Designing an antibody Fv against a YCII-related domain-containing protein

The target, a YCII-related domain-containing protein from Phycisphaerales: MASRQIILFQPSDPEDASAGMVELGSPGSIEQKLRAYNIAADGGKGALGTISLYGPGLVIEVPSASDQVNQLMASVDDEETAWPVLARICREQGWKLMDPESGRTFM

The starting Fv, with heavy (H:) and light (L:) chains each numbered sequentially: VH: EVQLEQSGAELMKPGASVKISCKATGYTSSSLKLEWIKQRPGHSLEWIGEINVNKGTAYYNEKVKGKVTFTADASSNTAYMQLSSLTSEDSAVYYCARDNEVFDYWGQGTTLTVSS VL: DIELTQSPATLSVTPGDSVSLSCRASQSVFFGFHWYQQKSHESPRLLIKYIDWLESGIPSRFSGSGSGTDFTLSINSVETEDFGVYFCQQSWDYPFTFGGGTKLDIK

Predicted structure:
Amino acid sequence: MASRQIILFQPSDPEDASAGMVELGSPGSIEQKLRAYNIAADGGKGALGTISLYGPGLVIEVPSASDQVNQLMASVDDEETAWPVLARICREQGWKLMDPESGRTFM
Amino acid sequence: EVQLEQSGAELMKPGASVKISCKATGYTSSSLKLEWIKQRPGHSLEWIGEINVNKGTAYYNEKVKGKVTFTADASSNTAYMQLSSLTSEDSAVYYCARDNEVFDYWGQGTTLTVSS
Amino acid sequence: DIELTQSPATLSVTPGDSVSLSCRASQSVFFGFHWYQQKSHESPRLLIKYIDWLESGIPSRFSGSGSGTDFTLSINSVETEDFGVYFCQQSWDYPFTFGGGTKLDIK
């Protein structure tokens, strides 16, 4: 089954996800933050311009060309395993999830 | 406390048009998105569509295109749903609900009866 | 359109019984799955959002579970105030759709 794509971002207004977004941080700071959720690099080389972080049932691609990352792409391979982790991230970090096809936000 | 107040019950004849209102009070957010849901007696809920009250943009279930028109008055936090060319199939309770990523507040419903 | 199929259509129980209500989606709805309760002559009320997040003010005897296409609402020790109709709803894709409902009746 193909993986499902989800965008992680932080809105500037928690009550209105369409009001804009704030940066998530630098690639290194995001990598360190996500380690708390068992999401980390596996030691291999990623694609050019991104860092691949592997977690429970998901992979997060972090753009690495800029020190200011505004959003992340998660590829969800195992929904049952990944959902609790994504929900915890959103609750603790104040991030939201977005379906890139519809633009609809969650969490 | 957020509340959604809908206009009162309507008794209409086939072929007529009707406009149902939904006013939000106690609302403090900079954005208000309202959903419209139809429920015929003894049947499930059917999503009709949505309107962003502040932007005036609407999205409709394809099954109701040509039947339903949404409008809004941002200054009064009020959305309107107009149903045209009424038939007995339009007899239902119509709800509005606030979309804050889920339908967390619901209006009391507006009963529409279409009969000859 | 994503079709939601609820079963059973009617469930007759005695207060104190524990029950499970089923909802199956015709395709994956990821996180975008919610449960509502509608008592006689009332508007629907949100019970559970995002599969298993209990809405504020809803008794803890309600819980949600599932993933992908198969979801369950559980009521532990049904009380007389719980009788009514329960609807599942998906918000993953337009158009948003509801299940046909499960009526929880007194035996």

All structures and binding outcomes here are computed predictions, with no measured affinity behind them.

Round 1. What happens with L:I51V + L:D93L, in CDR-L2 and CDR-L3?

Prediction: The pair impairs binding. One replacement shortens a hydrophobic side chain and the other removes a negative charge. Neither this variant nor the starting design docks reliably, so contacts cannot explain the difference. The start remains the incumbent, the best design so far.

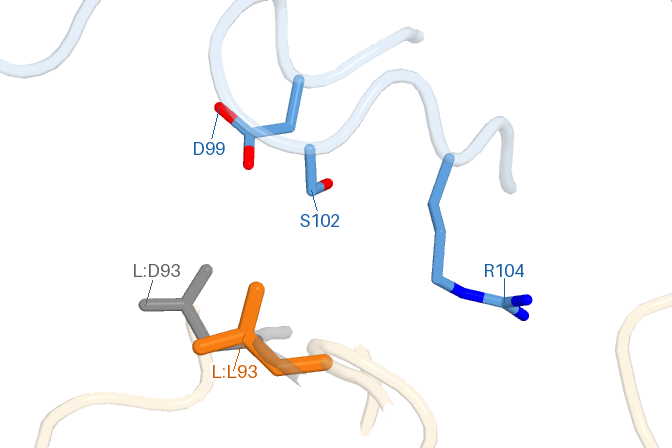
L:D93L near target Asp99, Ser102 and Arg104, with the old side chain gray, the new one orange and target residues blue. In every panel, a dashed line is a polar contact in that particular model; the text follows the consensus of the predictions, so the two can differ.

Round 2. How does H:E101R + L:F30R + L:G32N, in CDR-H3 and CDR-L1, fare?

Prediction: This variant is less likely to bind, by the model. It reverses a charge, trades an aromatic ring for a cation and gives a glycine a polar side chain. Its placement is uncertain, leaving the cause open, and the incumbent stays.

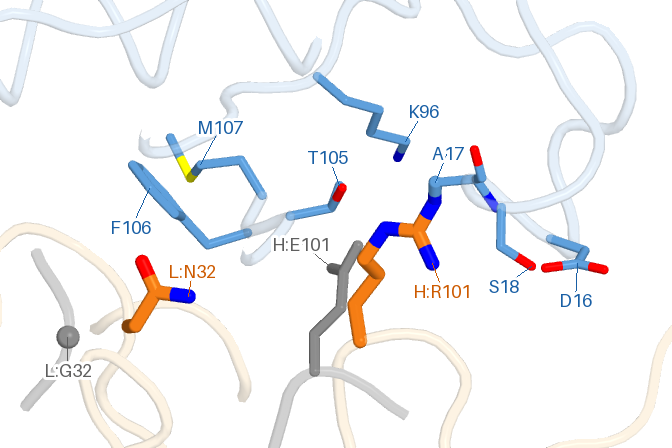
H:E101R and L:G32N with target Asp16, Lys96, Thr105 and Phe106.

Round 3. What about L:Y50V + L:I51Y, neighbours in CDR-L2?

Prediction: They destabilize the complex and are dropped. In effect the tyrosine moves one position along, leaving a small branched side chain behind. There is still no trustworthy pose from which to read a reason.

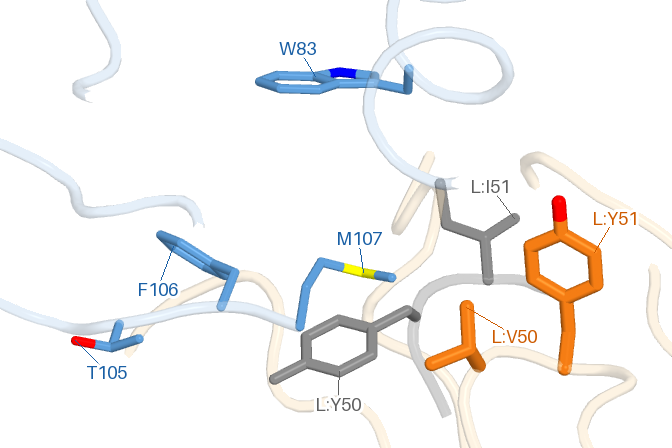
L:Y50V and L:I51Y near target Trp83, Phe106 and Met107.

Round 4. What follows from L:F31W + L:G32S + L:W53Y, across CDR-L1 and CDR-L2?

Prediction: Binding is impaired, so the incumbent holds. Both aromatic positions stay aromatic, though one grows and the other shrinks, and the glycine gives way to a less flexible serine. The docking is too uncertain to single out any of these.

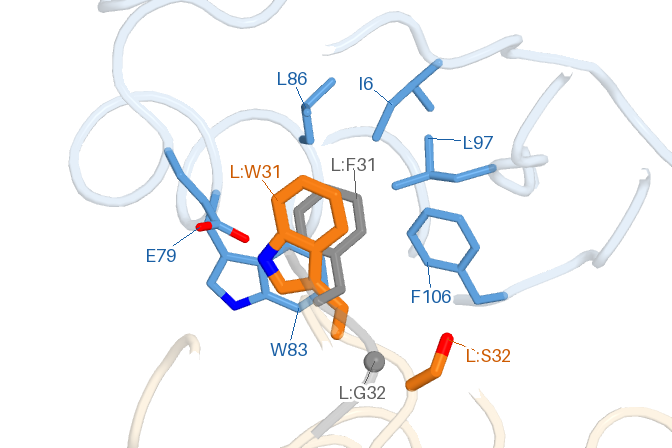
L:F31W and L:G32S with target Ile6, Trp83, Leu97 and Phe106.

Round 5. How does the model respond to L:F30Y + L:W53E, in the same two loops?

Prediction: The pair destabilizes the complex. It adds a hydroxyl to one ring and exchanges a broad indole for a carboxylate. No dependable contacts emerge to account for the result, and neither replacement is kept.

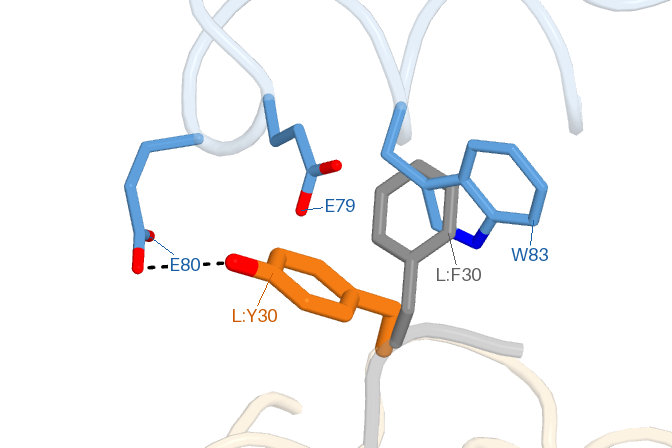
L:F30Y near target Glu79, Glu80 and Trp83, with the old binder laid onto the new pose.

Round 6. And if the replacements are H:E101P + L:W53E?

Prediction: By the model, this design is less likely to bind than the incumbent, which stays. Proline removes a charge from CDR-H3 and constrains its backbone. L:W53E has now featured in two setbacks, but never alone and never in a reliable pose.

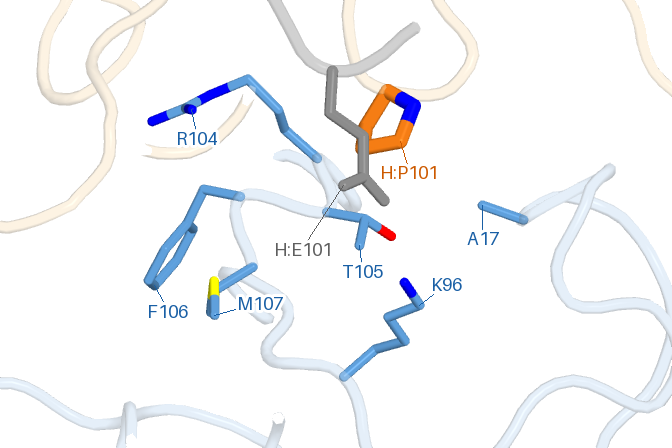
H:E101P with target Lys96, Thr105, Phe106 and Met107.

Round 7. What does H:N100R + L:Y94L, in CDR-H3 and CDR-L3, do?

Prediction: The modelled interface improves, and a credible pose appears. H:Arg100 forms a salt bridge with target Glu15 and a hydrogen bond to its backbone, a natural role for a long, positive side chain beside an acidic loop. L:Leu94 makes no consistent contact here. The arginine is the more visible explanation, although losing the tyrosine could also matter. Both enter the new incumbent.

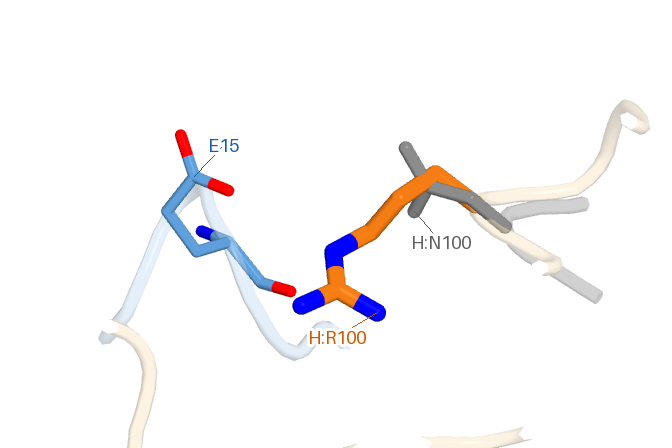
H:N100R beside target Glu15.

Round 8. Where does H:N52Q + L:S91N, in CDR-H2 and CDR-L3, lead?

Prediction: The pair stabilizes the complex and is carried forward. L:Asn91 keeps the backbone hydrogen bond that serine made to target Arg104 and also rests against Phe106. H:Gln52 just reaches target Ser18, where asparagine had no lasting contact. Slightly longer polar side chains may fill the edges of the interface better, though their contributions cannot be separated.

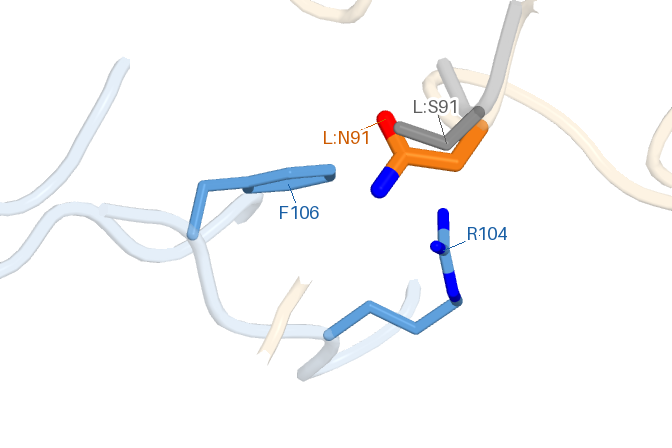
L:S91N with target Arg104 and Phe106.

Round 9. What is the effect of H:N54G + L:F96L, in CDR-H2 and CDR-L3?

Prediction: Binding is essentially unchanged, and the incumbent is retained. Neither residue at H:54 engages the target consistently. L:Phe96 lay against target Arg104, which the smaller leucine only grazes. Meanwhile the salt bridge from H:Arg100 to Glu15, absent from the incumbent's model, returns. Either the ring contributes little or its loss is offset.

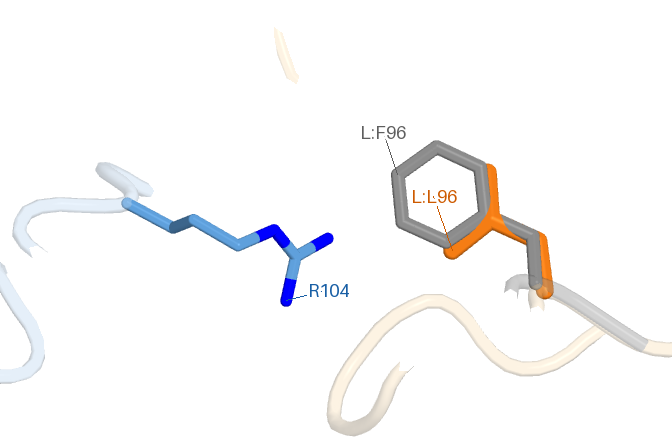
L:F96L beside target Arg104.

Round 10. How does H:R100N + H:E101P, within CDR-H3, turn out?

Prediction: The modelled interface deteriorates, and the pair is discarded. H:Asn100 still hydrogen-bonds to the backbone of target Glu15, adds a bond to that of Ala17, and leans on Asp16 instead of Glu15. H:Pro101 keeps the packing on Thr105 and Phe106 and reaches Met107, but cannot reproduce glutamate's salt bridge to Lys96 or hydrogen bond to Thr105.

The pose also shifts. H:Tyr27 and H:Ser31 gain hydrogen bonds to target Ser18, and L:Phe30 gains Trp83 while leaving Arg4. The bonds from H:Ser31 to Asp16 and L:Ser28 to Glu79 disappear. The new contacts apparently do not repay the loss of these bonds and of the loop's complementary charges.

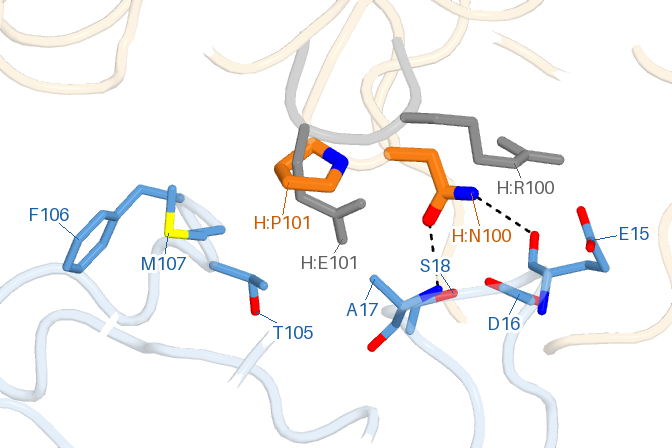
H:R100N and H:E101P with target Glu15, Asp16, Ala17, Thr105, Phe106 and Met107.

Round 11. What comes of H:S31L + H:F103L + L:F96L, in CDR-H1, CDR-H3 and CDR-L3?

Prediction: The three improve binding and make the new incumbent. H:Leu31 lies against target Asp16 where serine formed a hydrogen bond, and H:Lys55 gains a hydrogen bond to Ser18. Position H:103 has no regular target contact before or after, and L:Leu96 again only brushes Arg104. The heavy chain may sit better against the target loop, but no replacement can take the credit alone.

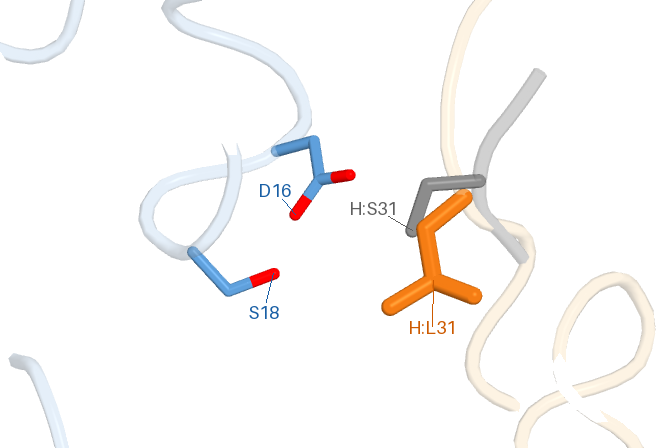
H:S31L near target Asp16 and Ser18.

Round 12. How about H:R100T + L:S28L, in CDR-H3 and CDR-L1?

Prediction: They strongly destabilize the complex, so the incumbent stands. Short, neutral H:Thr100 hardly reaches target Glu15, giving up arginine's salt bridge, hydrogen bond and packing. L:Leu28 has no hydroxyl to maintain serine's bond to Glu79. H:Lys55 also loses Ser18, L:Phe30 loses Val76, and H:Leu31 stops packing on Asp16. New hydrogen bonds to Asp16 from H:Ser29 and the H:Leu31 backbone seem poor compensation for releasing two acidic sites together.

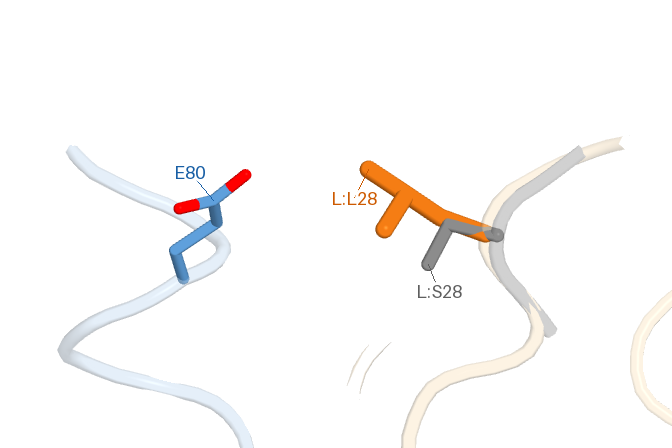
L:S28L near target Glu80, with the old binder laid onto the new pose.

Round 13. What does the model make of H:S30L + H:E101P + L:W53E, in CDR-H1, CDR-H3 and CDR-L2?

Prediction: The modelled interface deteriorates sharply, and no reliable pose remains. In the incumbent, which is kept, H:Ser30 only skims target Asp13 and Asp16, H:Glu101 pairs with Lys96 and bonds to Thr105, and L:Trp53 lies against Arg91 and Met107. Losing both the charge pair and the indole surface is a plausible cause, consistent with the earlier setbacks involving these replacements.

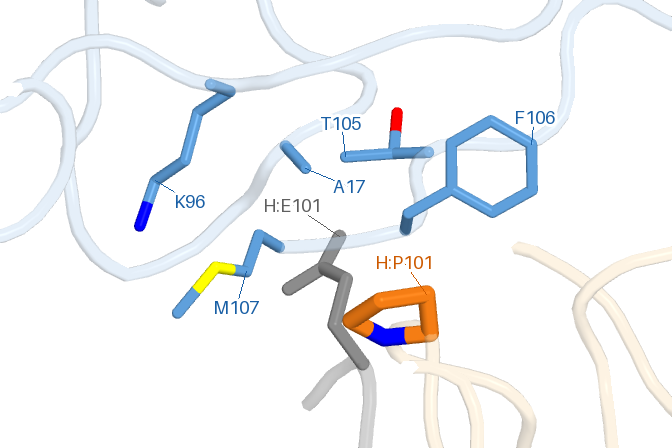
H:E101P with target Lys96, Thr105, Phe106 and Met107.

Round 14. What results from L:Y50M + L:N91H + L:D93N, in CDR-L2 and CDR-L3?

Prediction: This variant is far less likely to bind, by the model, and is set aside with its docking uncertain. L:Tyr50 packed against target Trp83, Phe106 and Met107 and hydrogen-bonded to the Met107 backbone. Methionine offers neither ring nor hydroxyl. Histidine may also crowd the place L:Asn91 held beside Phe106, while L:Asp93 had only slight contact with Arg104. Any of the three could contribute.

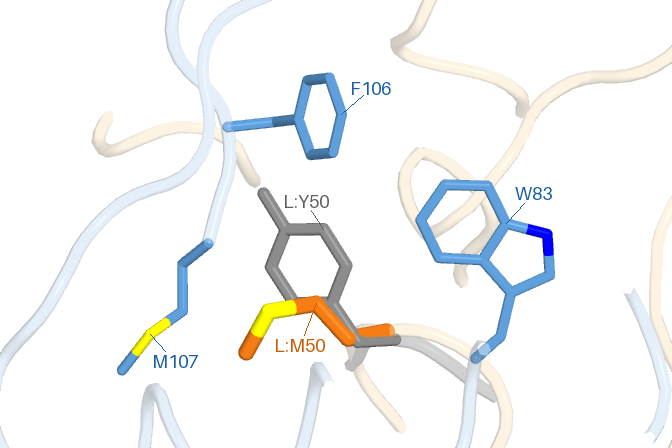
L:Y50M near target Trp83, Phe106 and Met107.

Round 15. How does H:S30T + L:F31Y + L:D93E, in CDR-H1, CDR-L1 and CDR-L3, compare?

Prediction: Binding is severely impaired and the pose becomes unreliable, conservative as each replacement looks. H:Ser30 and L:Asp93 were peripheral, whereas L:Phe31 nestled among target Ile6, Trp83, Leu97 and Phe106. That greasy pocket may have no room or partner for a hydroxyl. The setback with tryptophan there fits a size limit, though neither change was tested alone. The incumbent is unchanged.

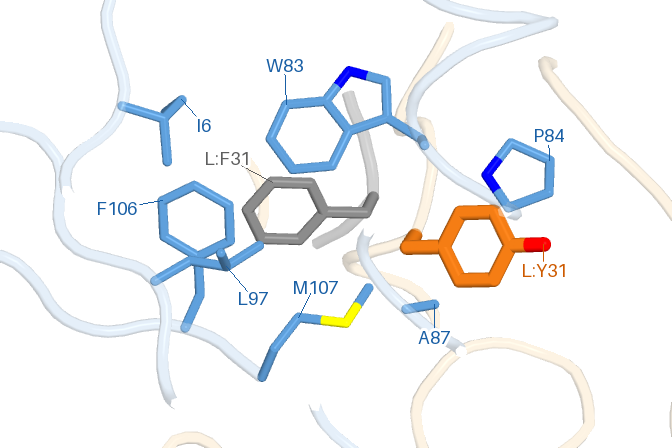
L:F31Y with target Ile6, Trp83, Leu97 and Phe106.

The best design is the round 11 incumbent, carrying H:S31L + H:N52Q + H:N100R + H:F103L + L:S91N + L:Y94L + L:F96L. It is predicted to bind far better than the start, with moderate confidence in its interface.

Its sequence: VH: EVQLEQSGAELMKPGASVKISCKATGYTSSLLKLEWIKQRPGHSLEWIGEIQVNKGTAYYNEKVKGKVTFTADASSNTAYMQLSSLTSEDSAVYYCARDREVLDYWGQGTTLTVSS VL: DIELTQSPATLSVTPGDSVSLSCRASQSVFFGFHWYQQKSHESPRLLIKYIDWLESGIPSRFSGSGSGTDFTLSINSVETEDFGVYFCQQNWDLPLTFGGGTKLDIK

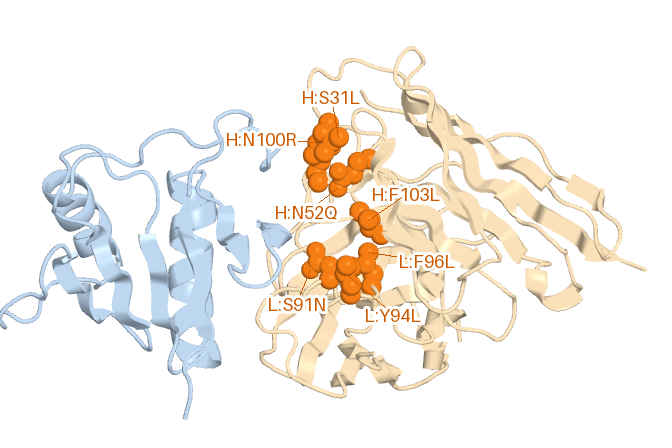
The whole final complex, with the target pale blue, the binder pale orange and side chains that differ from the start as orange spheres.

What does this target want? The predictions favor light-chain aromatics over its hydrophobic surface: L:Phe31 in the pocket, L:Phe30 on Arg4, Ile6 and Val76, L:Tyr50 on Trp83, Phe106 and Met107, L:Trp53 on Arg91 and Met107, and L:Trp92 on Ile6 and Phe106. The backbones of L:Asn91 and L:Trp92 hydrogen-bond to target Arg104.

Around that core they favor matched polar partners: a long cation at H:100 for target Glu15, acids at H:101 for Lys96 and L:52 for Arg91, and hydrogen-bonding side chains at L:28 for Glu79 and H:55 for Ser18. Leucine is accommodated at H:31, H:103, L:94 and L:96.

They disfavor stripping the charges from CDR-H3, removing the CDR-L2 rings, or making L:Phe31 larger or more polar. Because every replacement came in a group, these preferences remain inferences about individual positions.